Fitting a nanobody to an ATPase subunit domain

A site that mixes hydrophobic and charged side chains poses a chemical problem: a binder has to cover the nonpolar surface without cutting the nearby charges off from water or a partner. Here leucines, methionines and a tryptophan share a stretch of strands and loops with arginines and glutamates. The target is an ATPase F1/V1/A1 complex alpha/beta subunit N-terminal domain-containing protein from Candidatus Collierbacteria, possibly just one domain of it.

Target sequence: MKITGKIIGVVGGVARVKFGQAMPKIYELCEGPNRSLIMVYASHGTSVVDCLILRGRGGLGADEEITATGEIMQVPAGMQLWGE

Starting nanobody, a VHH of 121 residues: EVQLVESGGGLVQAGGSLRLSCAASGRTFEILLAGWFRQAPGKERTFVARIIWDNGITYYADSVKGRFTISRDNAKNTVYLQMNSLKPEDTAIYYCAALIMGPSGRPNYYWGQGTQVTVSS

Predicted structure:
Amino acid sequence: MKITGKIIGVVGGVARVKFGQAMPKIYELCEGPNRSLIMVYASHGTSVVDCLILRGRGGLGADEEITATGEIMQVPAGMQLWGE
Amino acid sequence: EVQLVESGGGLVQAGGSLRLSCAASGRTFEILLAGWFRQAPGKERTFVARIIWDNGITYYADSVKGRFTISRDNAKNTVYLQMNSLKPEDTAIYYCAALIMGPSGRPNYYWGQGTQVTVSS
Repeated sequence: MKITGKIIGVVGGVARVKFGQAMPKIYELCEGPNRSLIMVYASHGTSVVDCLILRGRGGLGADEEITATGEIMQVPAGMQLWGE
Repeated sequence: EVQLVESGGGLVQAGGSLRLSCAASGRTFEILLAGWFRQAPGKERTFVARIIWDNGITYYADSVKGRFTISRDNAKNTVYLQMNSLKPEDTAIYYCAALIMGPSGRPNYYWGQGTQVTVSS
């Protein structure tokens, strides 16, 4: 039921996360340890996404587990380019 | 409920500077992401700059890099846009926007009402 993945790298406030069979959707919020919060903003192939780190509390690192929340943000016109 | 209010717009000569402010007010809330967009007459609203609240990491549209600086003051729940070396092409209504977590635990997007910036040659 839960969609989970693991961080494979963090650069410049972006976490790259590898998910298993199921993947979160673009703009879906995901949670990590210590109430960390990240938002999917790009896909790379079938199993990897890039996420903006919205709340990181001293850093997210490789191998940390990320769980998709099912909350998909509706991005108003123009906001879908929050710094691509 | 959260409100975003912009201020600091106005008329300025080319080469001049302005500083925009956007204050968030309301009951218990947490700003996650904040930014500025602008809409020139007859054009679509376009991205200018954003800042991730927790870590302060910024990103800018190519057209404003090196001239504009986004910043925030966590104590005042306020995001700023320092605009230097202004050009007539920067003339637009400037909107602040934010992704804000309320007491429900569900984040939402908020827009300000906009502030006019006019750059004359």

All structures and binding changes here come from computer prediction, with nothing measured in the lab. Numbering is sequential along each chain and follows no antibody scheme.

At the start, the binder's framework residues Phe37 and Trp111, with Tyr109 of CDR3, cover the target loop from Met73 to Trp82. Leu32 of CDR1 and Ile52 of CDR2 rest on leucines in the target's strands, and Glu30 of CDR1 forms a salt bridge with target Arg55. Each mutant is made from the best design so far, called the template, and compared with it. Mutations are always in the binder.

Asn55Lys, in CDR2, has a neutral predicted effect. The asparagine only grazes target Ile53, and the lysine only grazes target Gly56. The new charge finds no partner, which may be why it matters so little.

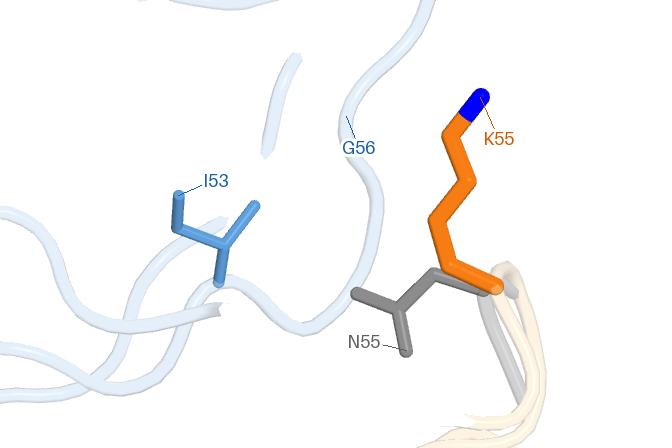
Asn55Lys, with the old side chain in gray, the new one in orange, and target Ile53 and Gly56 in blue. Each close-up shows one of several predicted models, with close polar atoms joined by dashes; the text follows the consensus of the predictions, so the two can differ.

Tyr59His, also in CDR2, is predicted to leave stability about the same. Tyrosine lies against target Glu84 and hydrogen bonds to its backbone. Histidine does likewise with target Gly83, while binder Ile57 settles on target Gly12. One polar ring appears to stand in for another.

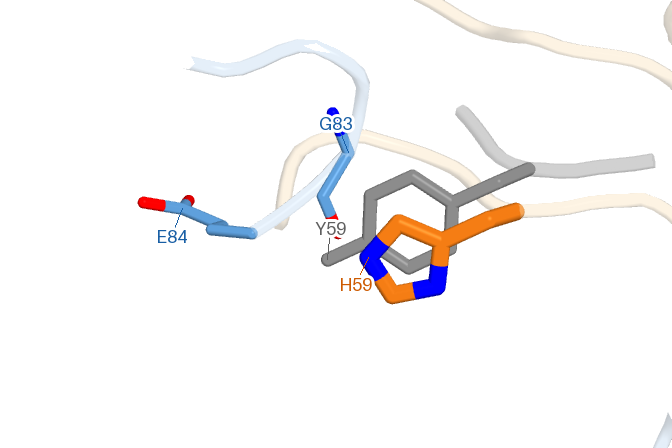
Tyr59His beside target Gly83 and Glu84.

Glu30Asp/Ile57Asn, in CDR1 and CDR2, is predicted to destabilize the complex. The shorter acid keeps the salt bridge to target Arg55. Ile57 brushes target Gly12 and Gly13, whereas asparagine brushes only Gly12, and binder Tyr59 gains contact with target Leu81. These small differences do not explain the loss, and neither mutation can be blamed alone.

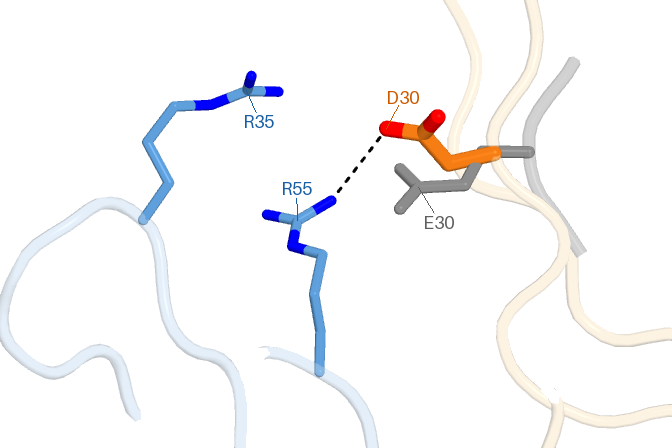
Glu30Asp with target Arg35 and Arg55.

For Asp54Trp, in CDR2, the predicted effect is neutral. Aspartate leans on target Arg55 and hydrogen bonds to the Gly56 backbone. Tryptophan spreads across target Ile53 through Gly56, bonding to the backbone of Ile53 and Leu54. Binder Leu33 gains target Leu52, but binder Ile52 loses target Leu54. A larger footprint need not help, perhaps because it displaces existing packing.

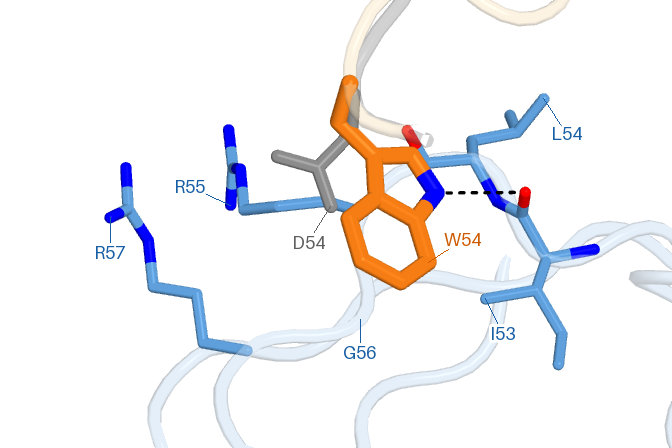
Asp54Trp along the target segment from Ile53 to Arg57.

The CDR2 pair Arg50Tyr/Tyr59Asn is predicted neither to stabilize nor to destabilize the complex. Arg50 lies on target Trp82 and hydrogen bonds to its backbone, while tyrosine gives up that bond and covers Trp82 and Gly83. Asn59 lets go of target Glu84 and scarcely reaches Gly83. The lost bonds seem either dispensable or offset by the new packing.

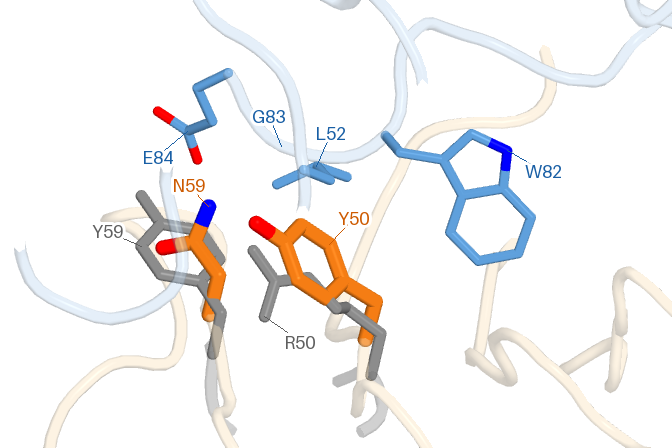
Arg50Tyr/Tyr59Asn with target Leu52, Trp82, Gly83 and Glu84.

Tyr59Gly makes little predicted difference. Without a side chain, the position loses target Glu84 and has no lasting contact. Elsewhere, binder Asp54 hydrogen bonds to the backbone of target Arg57, and binder Ile57 meets target Gly12. Deleting a whole ring at no apparent cost suggests that it contributes little.

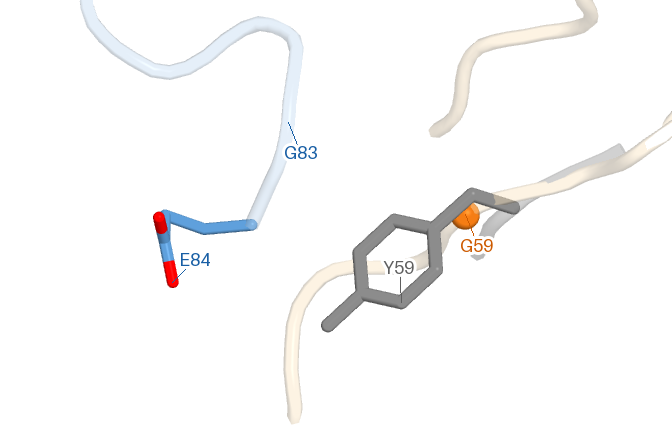
Tyr59Gly near target Gly83 and Glu84.

The predicted effect of Arg50Lys is neutral. Lysine preserves both the packing against target Trp82 and the bond to its backbone, as suits another long, positively charged hydrogen bond donor. Binder Arg106 also comes to lie against target Glu71.

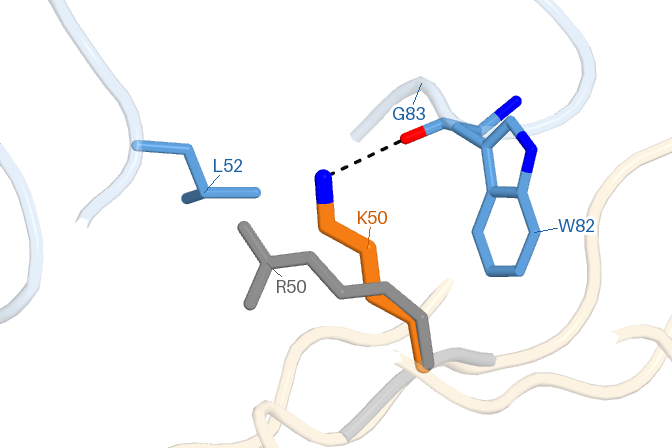
Arg50Lys with target Leu52, Trp82 and Gly83.

Leu33Glu/Ile52Phe, in CDR1 and CDR2, has a negative predicted effect. Position 33 still touches target Trp82, position 52 still touches target Leu52 and Leu54, and binder Arg106 adds packing with target Glu71. With the partners unchanged, chemistry is the likelier cause. A carboxylate against a largely nonpolar surface pays for shedding water, and a rigid ring may fit less well than isoleucine. This mutant cannot separate those possibilities.

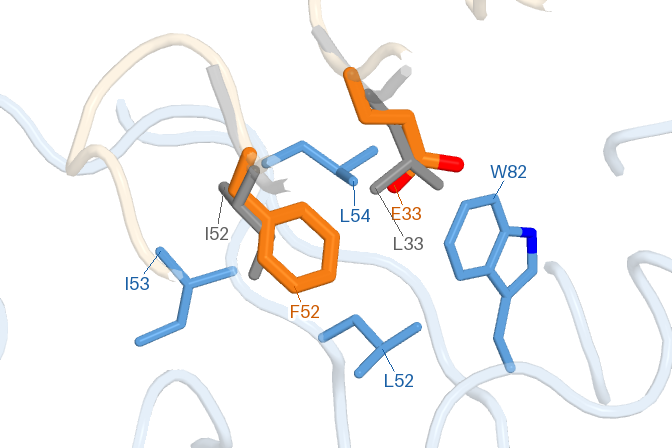
Leu33Glu/Ile52Phe with target Leu52, Ile53, Leu54 and Trp82.

With Tyr59Ser, predicted stability stays about level. Serine loses the tyrosine's hydrogen bond and only skims target Gly83 and Glu84. Binder Ile57 reaches target Gly12, and binder Asp62 gains a backbone hydrogen bond with target Glu84, although this brings like charges together.

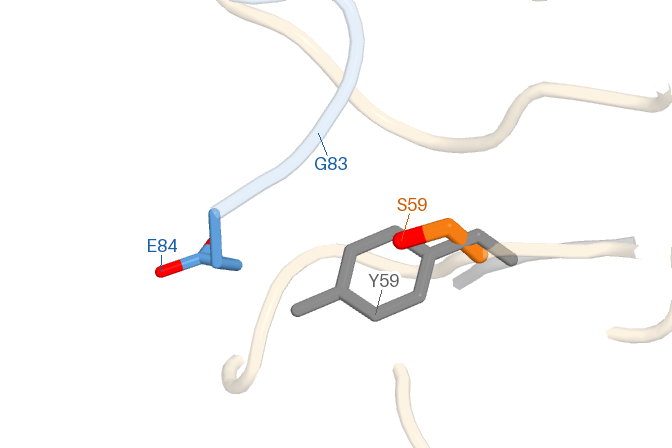
Tyr59Ser beside target Gly83 and Glu84.

Tyr59Gly/Asn108Tyr, in CDR2 and CDR3, is also neutral in the prediction. Glycine keeps just a trace of contact with target Glu84, and binder Arg106 rests against target Glu71. Neither asparagine nor tyrosine at 108 engages the target steadily, so the added ring apparently has nothing to cover. The starting design is still the template.

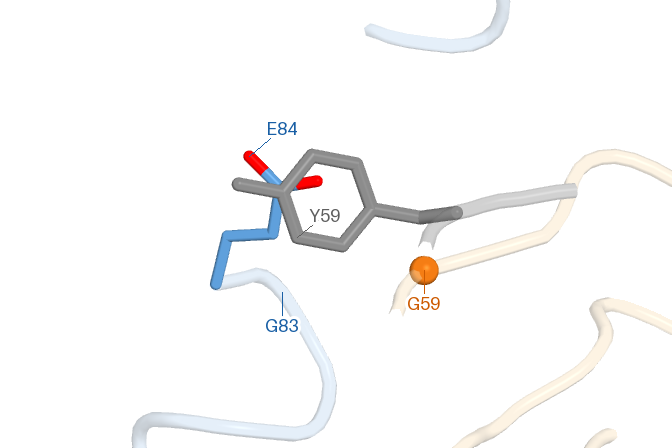
Tyr59Gly with target Gly83 and Glu84.

Met101Glu, in CDR3, is predicted to stabilize the complex. Methionine makes only glancing contact with target Leu37 and Arg55, whereas glutamate forms a salt bridge with Arg55. A loosely placed nonpolar side chain thus gives way to a charge that complements its neighbor, which probably accounts for the gain. This mutant becomes the template.

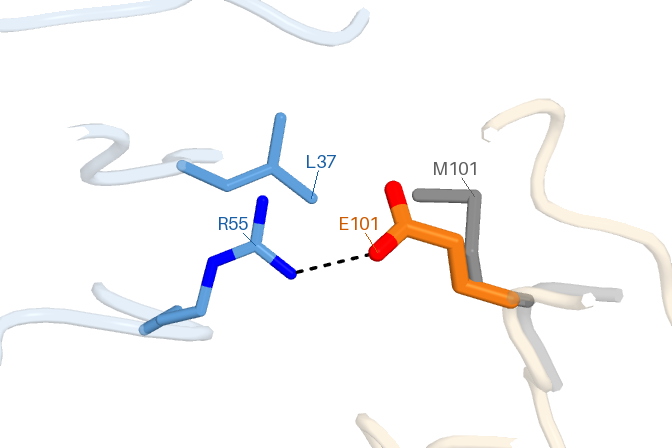
Met101Glu with target Leu37 and Arg55.

Arg106Lys, in CDR3, has no appreciable predicted effect. In this template the arginine hardly reaches target Glu71. Lysine sits against it more closely, but binder Phe47 loses contact with target Leu81. The charge is conserved and the packing changes may cancel, so the template keeps its arginine.

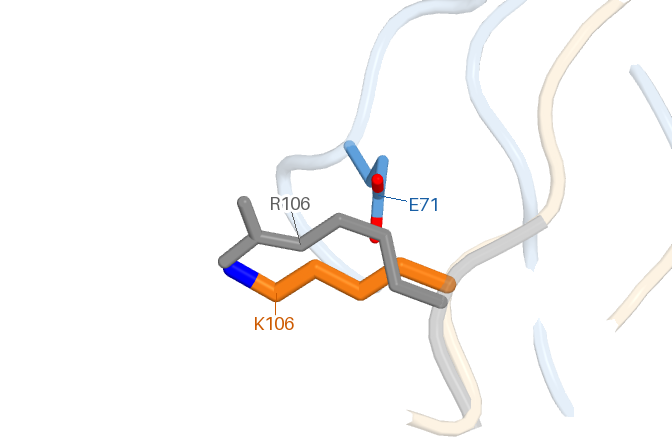
Arg106Lys next to target Glu71.

For Ile52Asp/Tyr109Leu, in CDR2 and CDR3, the predicted effect is negative. Aspartate gives up the isoleucine's contact with target Leu52 and only brushes Arg57. Leucine at 109 retains target Met79 and Trp82 and adds Pro76, but loses Met73, Gln74 and Val75. The binder also shifts: its Leu32 moves from target Leu37 to Arg55, its Asp54 leaves that arginine, its Leu33 meets target Leu54, and its Tyr59 hydrogen bonds to target Arg57. Lost hydrophobic packing at either mutated position could be responsible.

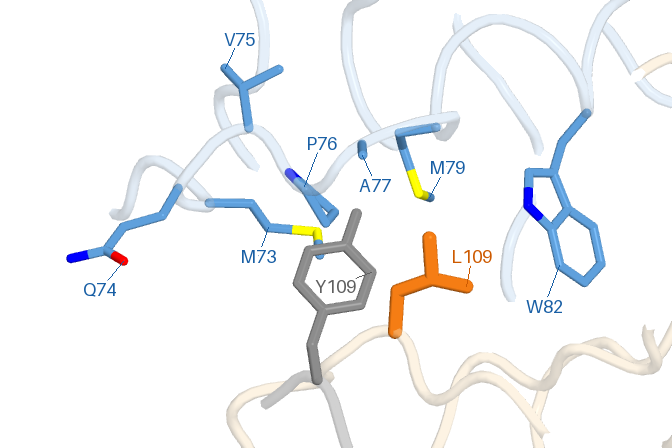
Tyr109Leu against target Met73 through Ala77, Met79 and Trp82.

Tyr59Val is predicted to leave the complex about as stable as before. Valine keeps contact with target Gly83 but loses the packing and backbone bond at Glu84, while binder Tyr109 extends to target Pro76. Holding the end of the target chain again seems unimportant, and the template is unchanged.

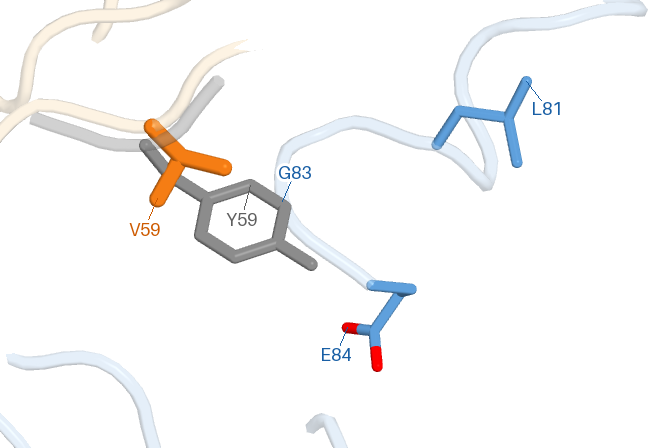
Tyr59Val with target Leu81, Gly83 and Glu84.

Pro107Ser, in CDR3, has a positive predicted effect. Proline rests on target Leu29. Serine instead makes a backbone hydrogen bond with target Glu71 and lies against Met73, and binder Leu32 gains target Leu54. Replacing proline frees a backbone NH and relaxes the chain's geometry, which may let the loop settle against the target. Ser107 joins Glu101 in the template.

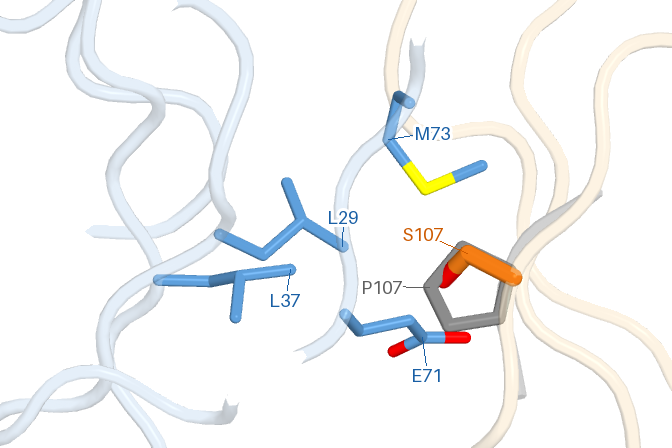
Pro107Ser among target Leu29, Leu37, Glu71 and Met73.

Glu101Asp is predicted to destabilize the complex greatly. In the current template, the glutamate bridges to both Arg35 and Arg55 of the target, but aspartate reaches only Arg55. The charge is the same and the side chain is one methylene shorter, so reach appears to be critical here. Glutamate stays.

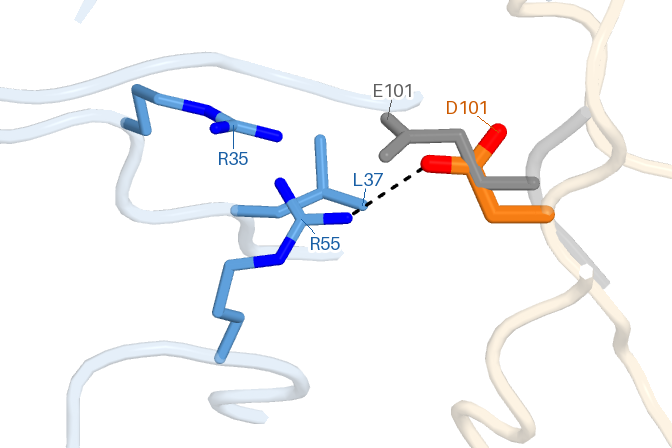
Glu101Asp with target Arg35, Leu37 and Arg55.

The predicted effect of Arg50Phe is negative. The arginine's packing and backbone bond at target Trp82 disappear, and the binder adopts a different pose, with the phenylalanine against target Tyr27, Met39, Tyr41 and Met73. Lysine and tyrosine, tolerated earlier, both have a polar tip that phenylalanine lacks. That may matter, although they appear on another template, and tyrosine only with a second mutation. The template retains Arg50.

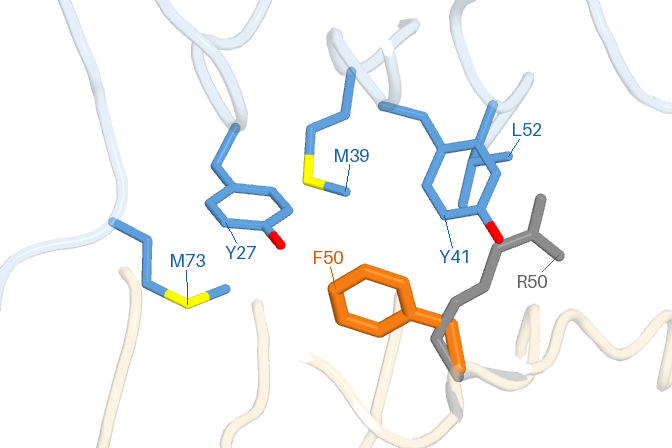
Arg50Phe, with the old binder laid onto the new pose, near target Tyr27, Met39, Tyr41, Leu52 and Met73.

Tyr59Leu/Tyr109Phe is predicted to stabilize the complex. Position 59 moves from target Gly83 to Gln80, Leu81 and Trp82, which offer leucine more nonpolar surface. Phenylalanine at 109 keeps target Gln74 and Val75 and exchanges Met73 and Trp82 for Pro76 and Met79, losing the hydrogen bond to the Met73 backbone. Binder Leu33, Phe37 and Arg50 give up interactions with target Trp82, with Leu33 gaining target Leu54 and Met79, and Phe37 gaining target Pro76. The benefit may come from this broad repacking of the target loop, and neither mutation can be credited alone. Both are carried forward.

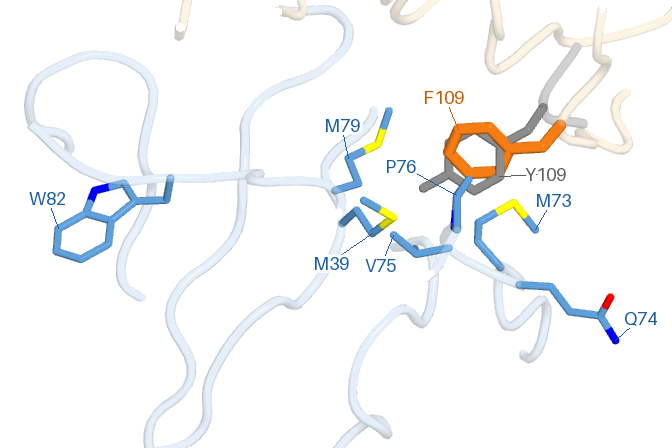
Tyr109Phe with target Met39, Met73 through Pro76, Met79 and Trp82.

The best design overall is therefore Tyr59Leu/Met101Glu/Pro107Ser/Tyr109Phe. It is predicted to form a far more stable complex than the starting nanobody, and its interface is modelled with confidence.

Final sequence: EVQLVESGGGLVQAGGSLRLSCAASGRTFEILLAGWFRQAPGKERTFVARIIWDNGITLYADSVKGRFTISRDNAKNTVYLQMNSLKPEDTAIYYCAALIEGPSGRSNFYWGQGTQVTVSS

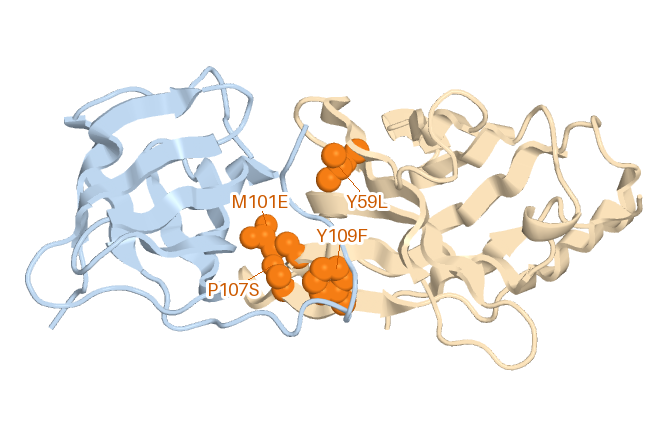
The whole final complex, with the target in pale blue, the binder in pale orange, and side chains that differ from the start as orange spheres.

Against this target, the predictions favor acids facing the arginines and nonpolar side chains over the hydrophobic surface. The clearest preference is for glutamate at binder position 101, long enough to span target Arg35 and Arg55, accompanied by binder Glu30 at target Arg55 and Arg57. Serine is favored over proline at binder position 107, where it allows a backbone hydrogen bond with target Glu71. The binder's aliphatic Leu32, Leu33 and Ile52 cover the strand leucines, while its aromatic Phe37, Phe47, Phe109 and Trp111, with Leu59, hold the target loop from Gln74 to Trp82. Leu59 and Phe109 are supported only as a pair.

The predictions disfavor shortening Glu101 and placing phenylalanine at binder position 50. Double mutants also counsel caution with acids at 33 or 52, a ring at 52, leucine at 109, and Asp30 combined with Asn57. The substitutions tried at binder positions 54, 55, 106 and 108 bring no predicted gain, and contact with the very end of the target chain appears to count for little.